# Substitutions in a nanobody modelled against a bacterial SET domain-containing protein

The starting design was a 120-residue nanobody (VHH) that sat against a bacterial SET domain-containing protein using all three CDR loops. All structures and outcomes described here were computed, and none was measured.

Target sequence: MKSKLFQNKLAVKKSPMHGYGVFAEKTIRKGEKIEECYMIVSRGGDKKLEDYYFDANGKYAIFTGFGIIYNHSDDPNADYKINMKSRVVTFKAVRTIHKGEEIFVSYGDEWFSSRGLKPKAHRKK

Starting nanobody: QVQLQESGGGLVQPGGSLRLSCAASGFSVDTFAMNWVRQAPEKGLEWVSAIRGSDGTTYYKDSVKGRFTVSRDNAKNTLYLQMNSLKPEDAAQYYCAKGGGRPFAFFSYRGQGTQVTVSS

Backbone model:
């Protein structure tokens, strides 16, 4: 009885970049909302969560939904906005995302270097 | 509010040593990666070293590896950079920078810096 997905727009799949990523299951047009998710806001960081936090107006947040699964690109096809009052995060396409494409955000230019890491290039234009 | 204050810069001869300090307030230095970055005149920011918050693992730019040592004192909430065998190319304004959540950029969480000058 439970074979149908709750939503049919997004899927988590193994990513050629690293680990798993979020993929479009249908075309998402520029400016279209990808998802809304709740965020959990904390005053102090837990060391075990060091790599998973988002900045929420100077506080630490864990995004729910698919929010922590999106991978980084230097040329992202998505962005997000937070609402501190509602604690809702809205992801939107910044350009058309075709069916089967991975959805990327930016972690910031120095996120990887500040952790001794180097990002993989996902595509070249 | 997050504040970072660097100190310990100065004039040193080639081959000399300096120890930089970074006093932090508003957060704990062992929660996020802490970084040393530097900027020479007419150049952009250059990443130098990092210490990981969760386990204290250290990372270095190749050109400073073996000469520089990053460390921290969690009780004093202070980050250090021991710089040995200094070269003229190490002369720069040095900044400590707090790691952060996504998205991250060094300019959002760094101090005012301390000058290191290497000359004979």

Residues are numbered sequentially along each chain, without an antibody numbering scheme. In CDR3, R102 lay among target F54, Y107 and W111, while F104 rested on the target helix bearing E110, W111 and S114. CDR1 met target G45, K47, Y53 and Y60, and CDR2 made polar contacts with target E50 and D51. Each variant was compared with its parent, the best design up to that point.

## R102W and F104R

Binder R102, which lay among aromatic target residues and hydrogen-bonded to Y107, became tryptophan, and F104, on the target helix, became arginine. The variant came out behind in the prediction and was dropped. It could not be placed reliably on the target, and neither substitution could be blamed individually.

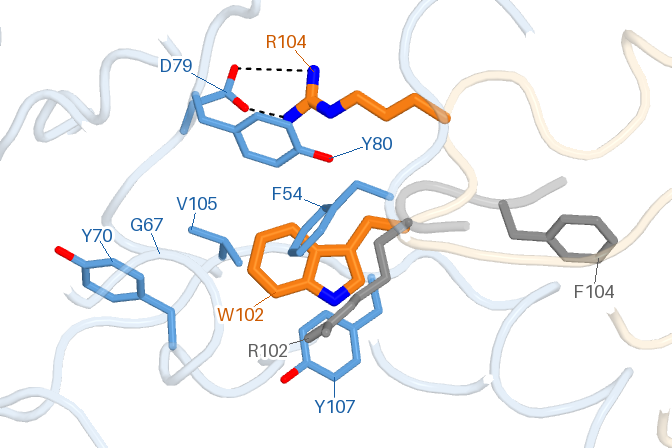
R102W and F104R near target F54, Y70, Y80 and Y107, with old side chains in gray, new ones in orange and target residues in blue. These views use one predicted model apiece and draw its polar contacts as dashes; some don't hold up in repeat predictions, and the text doesn't count them.

## R102K

Lysine replaced binder R102, whose backbone paired with target Y53 and D55 alongside its aromatic contacts. The predicted effect was neutral, and arginine was retained. K102 kept the pairing and the packing, and hydrogen-bonded to the backbone of target D51. A long side chain with a positively charged tip apparently served in either form.

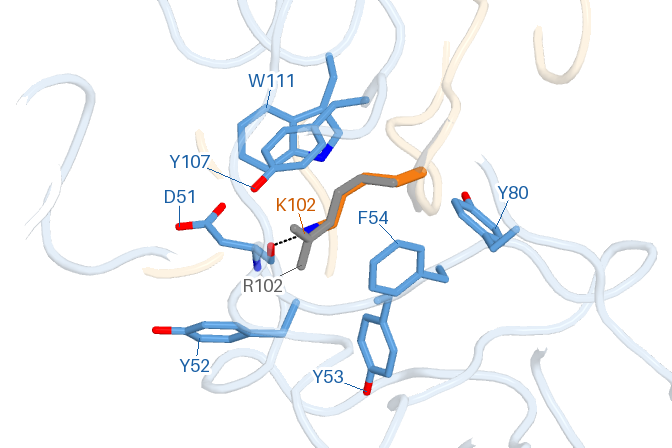
R102K among target D51, Y53, F54, Y107 and W111.

## R102V

Binder R102, in contact with target F54, Y107 and W111, was exchanged for the short, branched valine. This variant was expected to be a weaker binder and was set aside. No dependable pose emerged, but valine plausibly lacked both the reach and the polar tip of arginine and lysine.

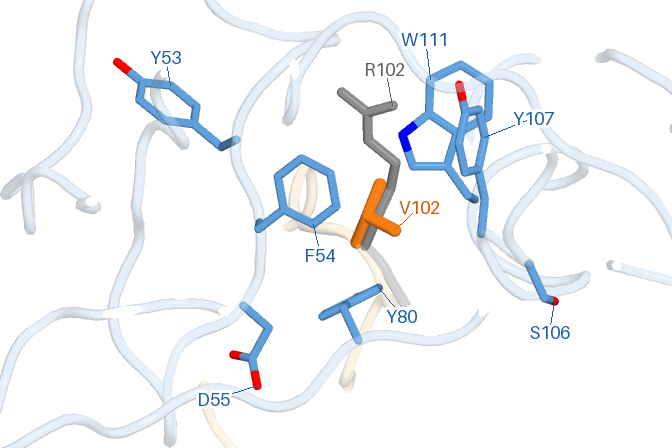
R102V with target Y53, F54, D55, Y107 and W111.

## D30N and G101R

Binder D30, salt-bridged to target K47, became asparagine, while G101, which only grazed target Y53, F54 and D55, became arginine. Together they had a negative predicted effect, so the parent stood. The binding geometry was uncertain. Loss of the charge pair or crowding at the former glycine could each have contributed.

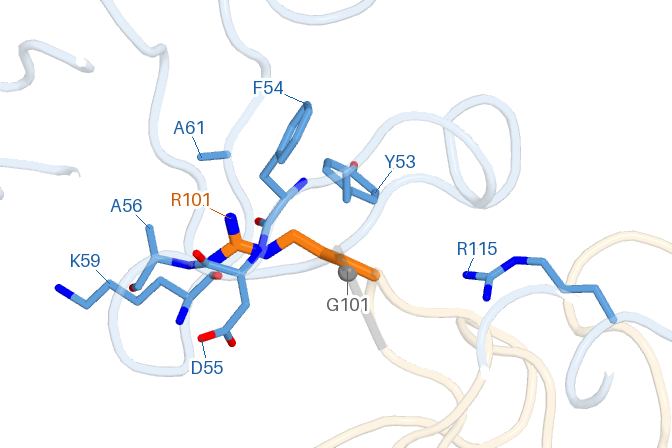
G101R, with the variant laid onto the parent's pose, near target Y53, F54, D55 and R115.

## R102M

Methionine took the place of binder R102, which had touched the target's aromatic cluster and hydrogen-bonded to Y107. The prediction put this variant behind the parent, and it was not kept. Its placement was unreliable. Since methionine resembles lysine in length, the result suggested that charge or hydrogen-bond donation mattered as well as reach.

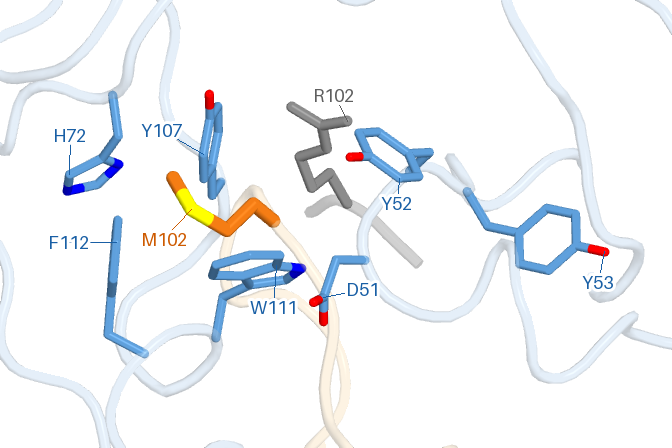
R102M, overlaid on the parent's pose, with target D51, Y52, Y53, Y107 and W111.

## A105H

Binder A105, in marginal contact with target E110, became histidine. The variant came out level in the prediction, and alanine stayed. H105 leaned on target G108, but binder W47 lost its hydrogen bond to target S113, and binder F106 its contact with target S114. These changes may have cancelled out.

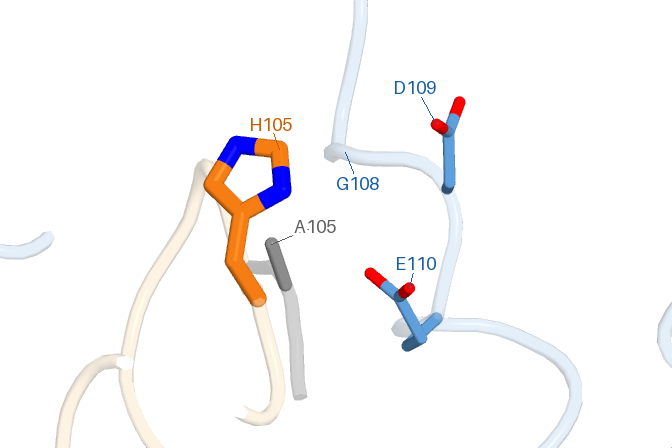
A105H beside target G108, D109 and E110.

## P103Y

Tyrosine replaced binder P103, which lightly brushed target Y80 and the S106–G108 loop. Predicted binding was essentially unchanged, so the parent remained. Y103 lay along that loop and paired its backbone with target Y107, while binder F104 lost its equivalent bond. Contacts seemed to have been redistributed without net benefit.

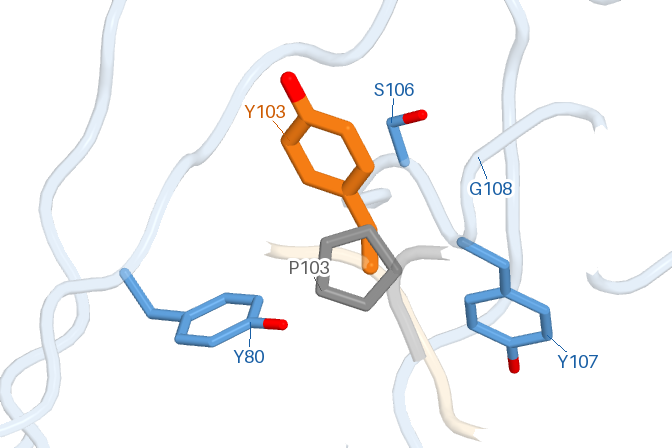
P103Y with target Y80, S106, Y107 and G108.

## R52N and R102S

Binder R52, salt-bridged to target D51 but near the like-charged R115, became asparagine, and binder R102, in the aromatic cluster, became serine. A weaker binder was expected, and both substitutions were discarded. There was no trustworthy pose to interpret. The outcome fitted a need for a long basic residue at 102, although R52N could also have contributed.

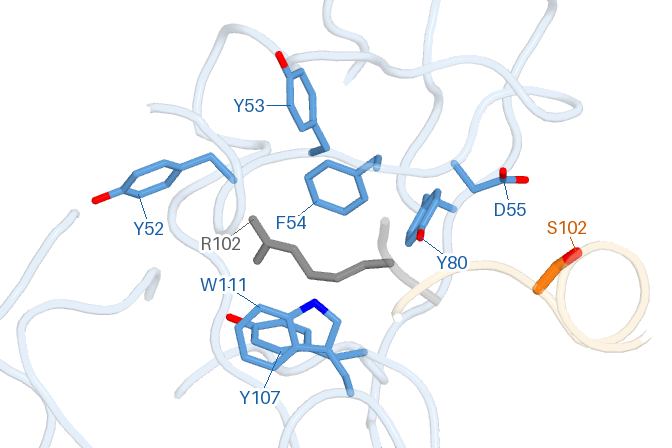
R102S, superimposed on the parent's pose, with target Y53, F54, Y107 and W111.

## G53D

Binder G53, whose backbone hydrogen-bonded to target E50, became aspartate. The variant came out far ahead in the prediction and became the parent. D53 rested against target G45 and hydrogen-bonded to its backbone. Binder F32 gained contact with target K59 and binder A33 a backbone hydrogen bond to target Y60, while the D30 salt bridge to target K47 disappeared. Engaging the target loop probably outweighed the cost of placing an acid near E50.

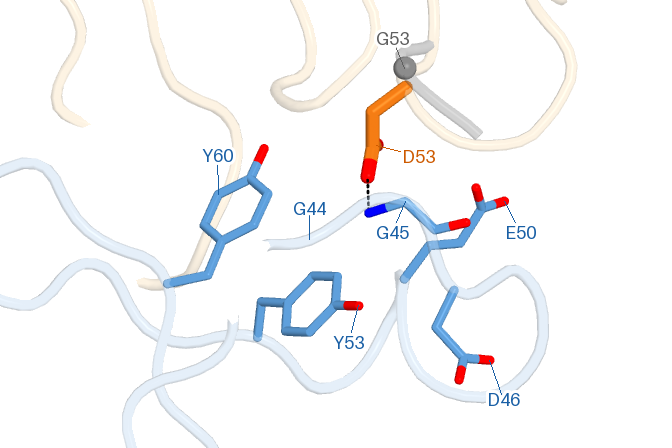
G53D, with the old binder laid onto the new pose, near target G45, D46, E50 and Y60.

## F104Y

Binder F104, lying against target E110, W111 and S114, became tyrosine. The prediction showed no appreciable difference, and phenylalanine was kept. Y104 preserved that packing and added contacts with target G108 and D109, while binder R102 lost its hydrogen bond to target Y107. The shared aromatic ring likely did most of the work.

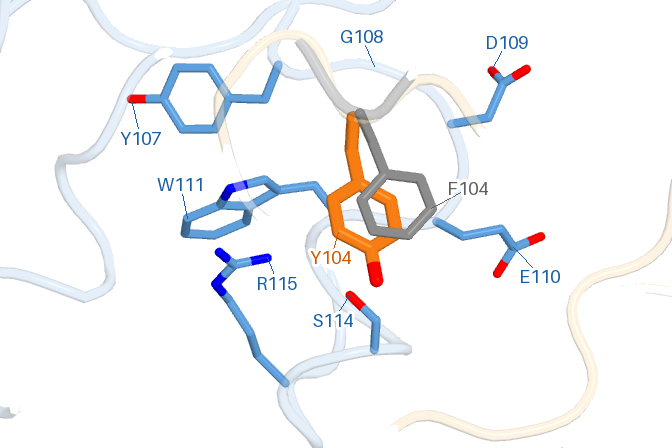
F104Y alongside target Y107, G108, D109, E110, W111 and S114.

## D53F and P103M

Binder D53, against target G45 and close to E50, became phenylalanine. Binder P103, which skimmed target D55, Y80, S106 and Y107, became methionine. The predicted effect was strongly positive, and both were carried forward.

F53 contacted target G45, D46, K47, E50 and Y60, and its backbone hydrogen-bonded to E50. M103 settled on target S106 and Y107, pairing its backbone with the latter. Binder T31 and F32 also gained contacts along target R43–G45. Broader packing and relief of charge repulsion were plausible causes, but the share of each substitution was unresolved.

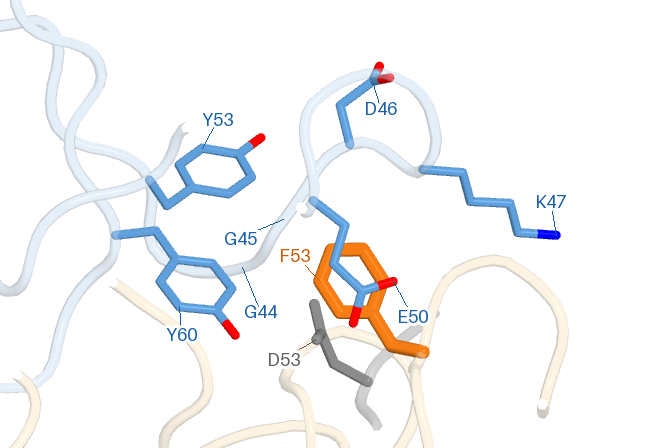
D53F with target G45, D46, K47, E50 and Y60.

## A33V

Valine replaced binder A33, whose backbone hydrogen-bonded to target Y60. Expected to be a stronger binder, this variant became the parent. V33 kept that bond and reached target E50, and binder N35 gained a hydrogen bond to target S114. The added methyl groups probably filled a small gap.

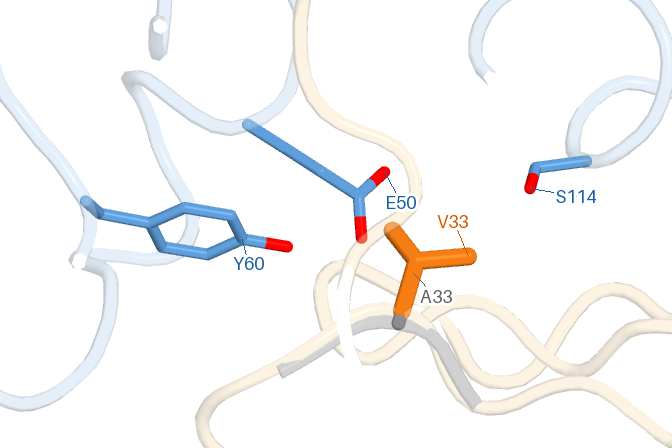
A33V near target E50, Y60 and S114.

## F53G

Binder F53, spread across target G45–K47, E50 and Y60, was returned to glycine. The reversion came out behind in the prediction, so phenylalanine stayed. G53 retained only the backbone hydrogen bond to target E50, and binder F32 lost contact with target R43 and G44. This supported a contribution from the ring itself, perhaps including support for CDR1.

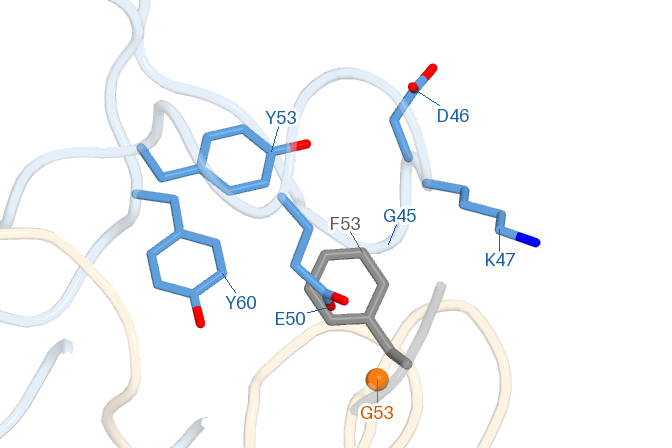
F53G beside target G45, D46, K47, E50 and Y60.

## V33M and R102F

Binder V33, touching target E50, became methionine. Binder R102, which in this parent hydrogen-bonded to the backbones of target D51 and I68 from within the aromatic cluster, became phenylalanine. The predicted effect was negative, and neither was adopted.

M33 extended to target S114 and R115. F102 kept the aromatic packing and backbone pairing but lacked the bonds to target D51 and I68. Loss of the charged tip was a likely cause, though the bulk of M33 could not be excluded.

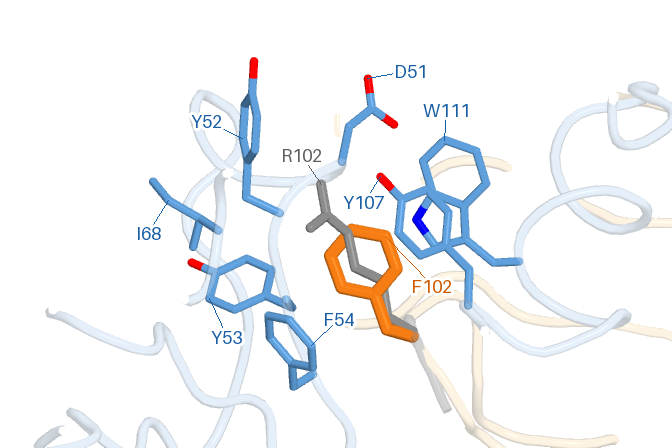
R102F among target D51, Y53, F54, I68, Y107 and W111.

## F32Q

Binder F32, nestled against target R43, G44, K59 and Y60, became glutamine. This variant fell far behind in the prediction and was rejected. Q32 made no stable target contact and the nanobody shifted, losing the contacts of V33, N35 and R52 with target E50, S114 and D51, respectively. The ring therefore appeared to help set the orientation of the whole binder.

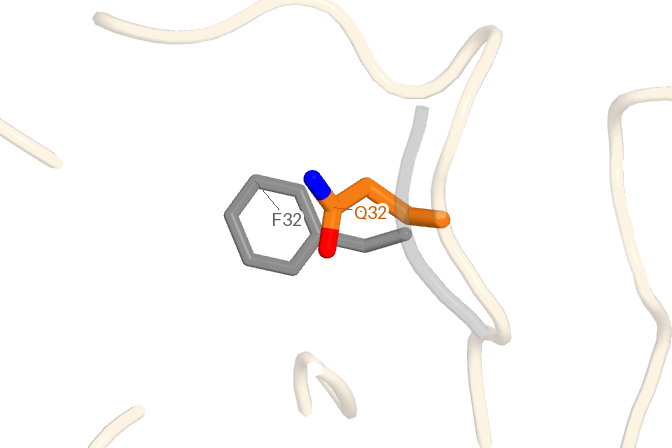
F32Q, with the old binder laid onto the new pose and no target residue near enough to draw.

## The design carrying A33V, G53F and P103M

The best design overall combined these three substitutions. It came out far ahead of the start in the prediction, with a confidently modelled interface.

Final nanobody: QVQLQESGGGLVQPGGSLRLSCAASGFSVDTFVMNWVRQAPEKGLEWVSAIRFSDGTTYYKDSVKGRFTVSRDNAKNTLYLQMNSLKPEDAAQYYCAKGGGRMFAFFSYRGQGTQVTVSS

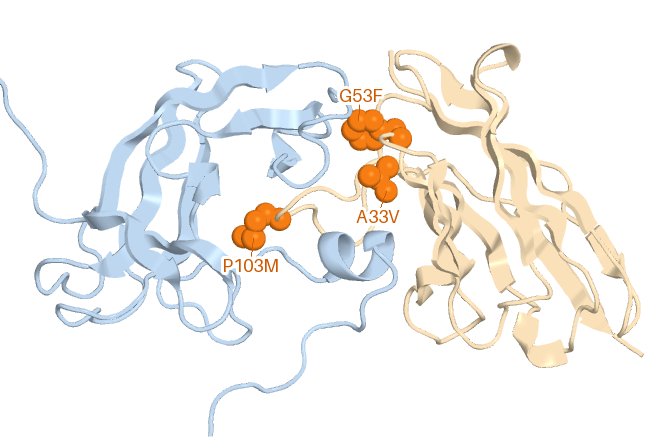
The final complex, with the target in pale blue, the binder in pale orange and the side chains changed by A33V, G53F and P103M as orange spheres.

## What the predictions favored against this target

The predictions favored a long, positively charged side chain at binder position 102, arginine or lysine, able to lie among target F54, Y107 and W111 and donate hydrogen bonds. They also favored phenylalanine at binder positions 32 and 53, covering the target's R43–K47 loop and Y60, and a compact valine at 33 against target E50. Methionine at 103 suited target S106 and Y107, although its separate benefit was not established. Binder position 104 accepted phenylalanine or tyrosine, and 105 alanine or histidine.

The changes to avoid were uncharged residues at binder position 102, glutamine in place of the ring at 32, and removal of the side chain at 53. Additional contacts alone did not guarantee stronger predicted binding, particularly when others were lost in exchange.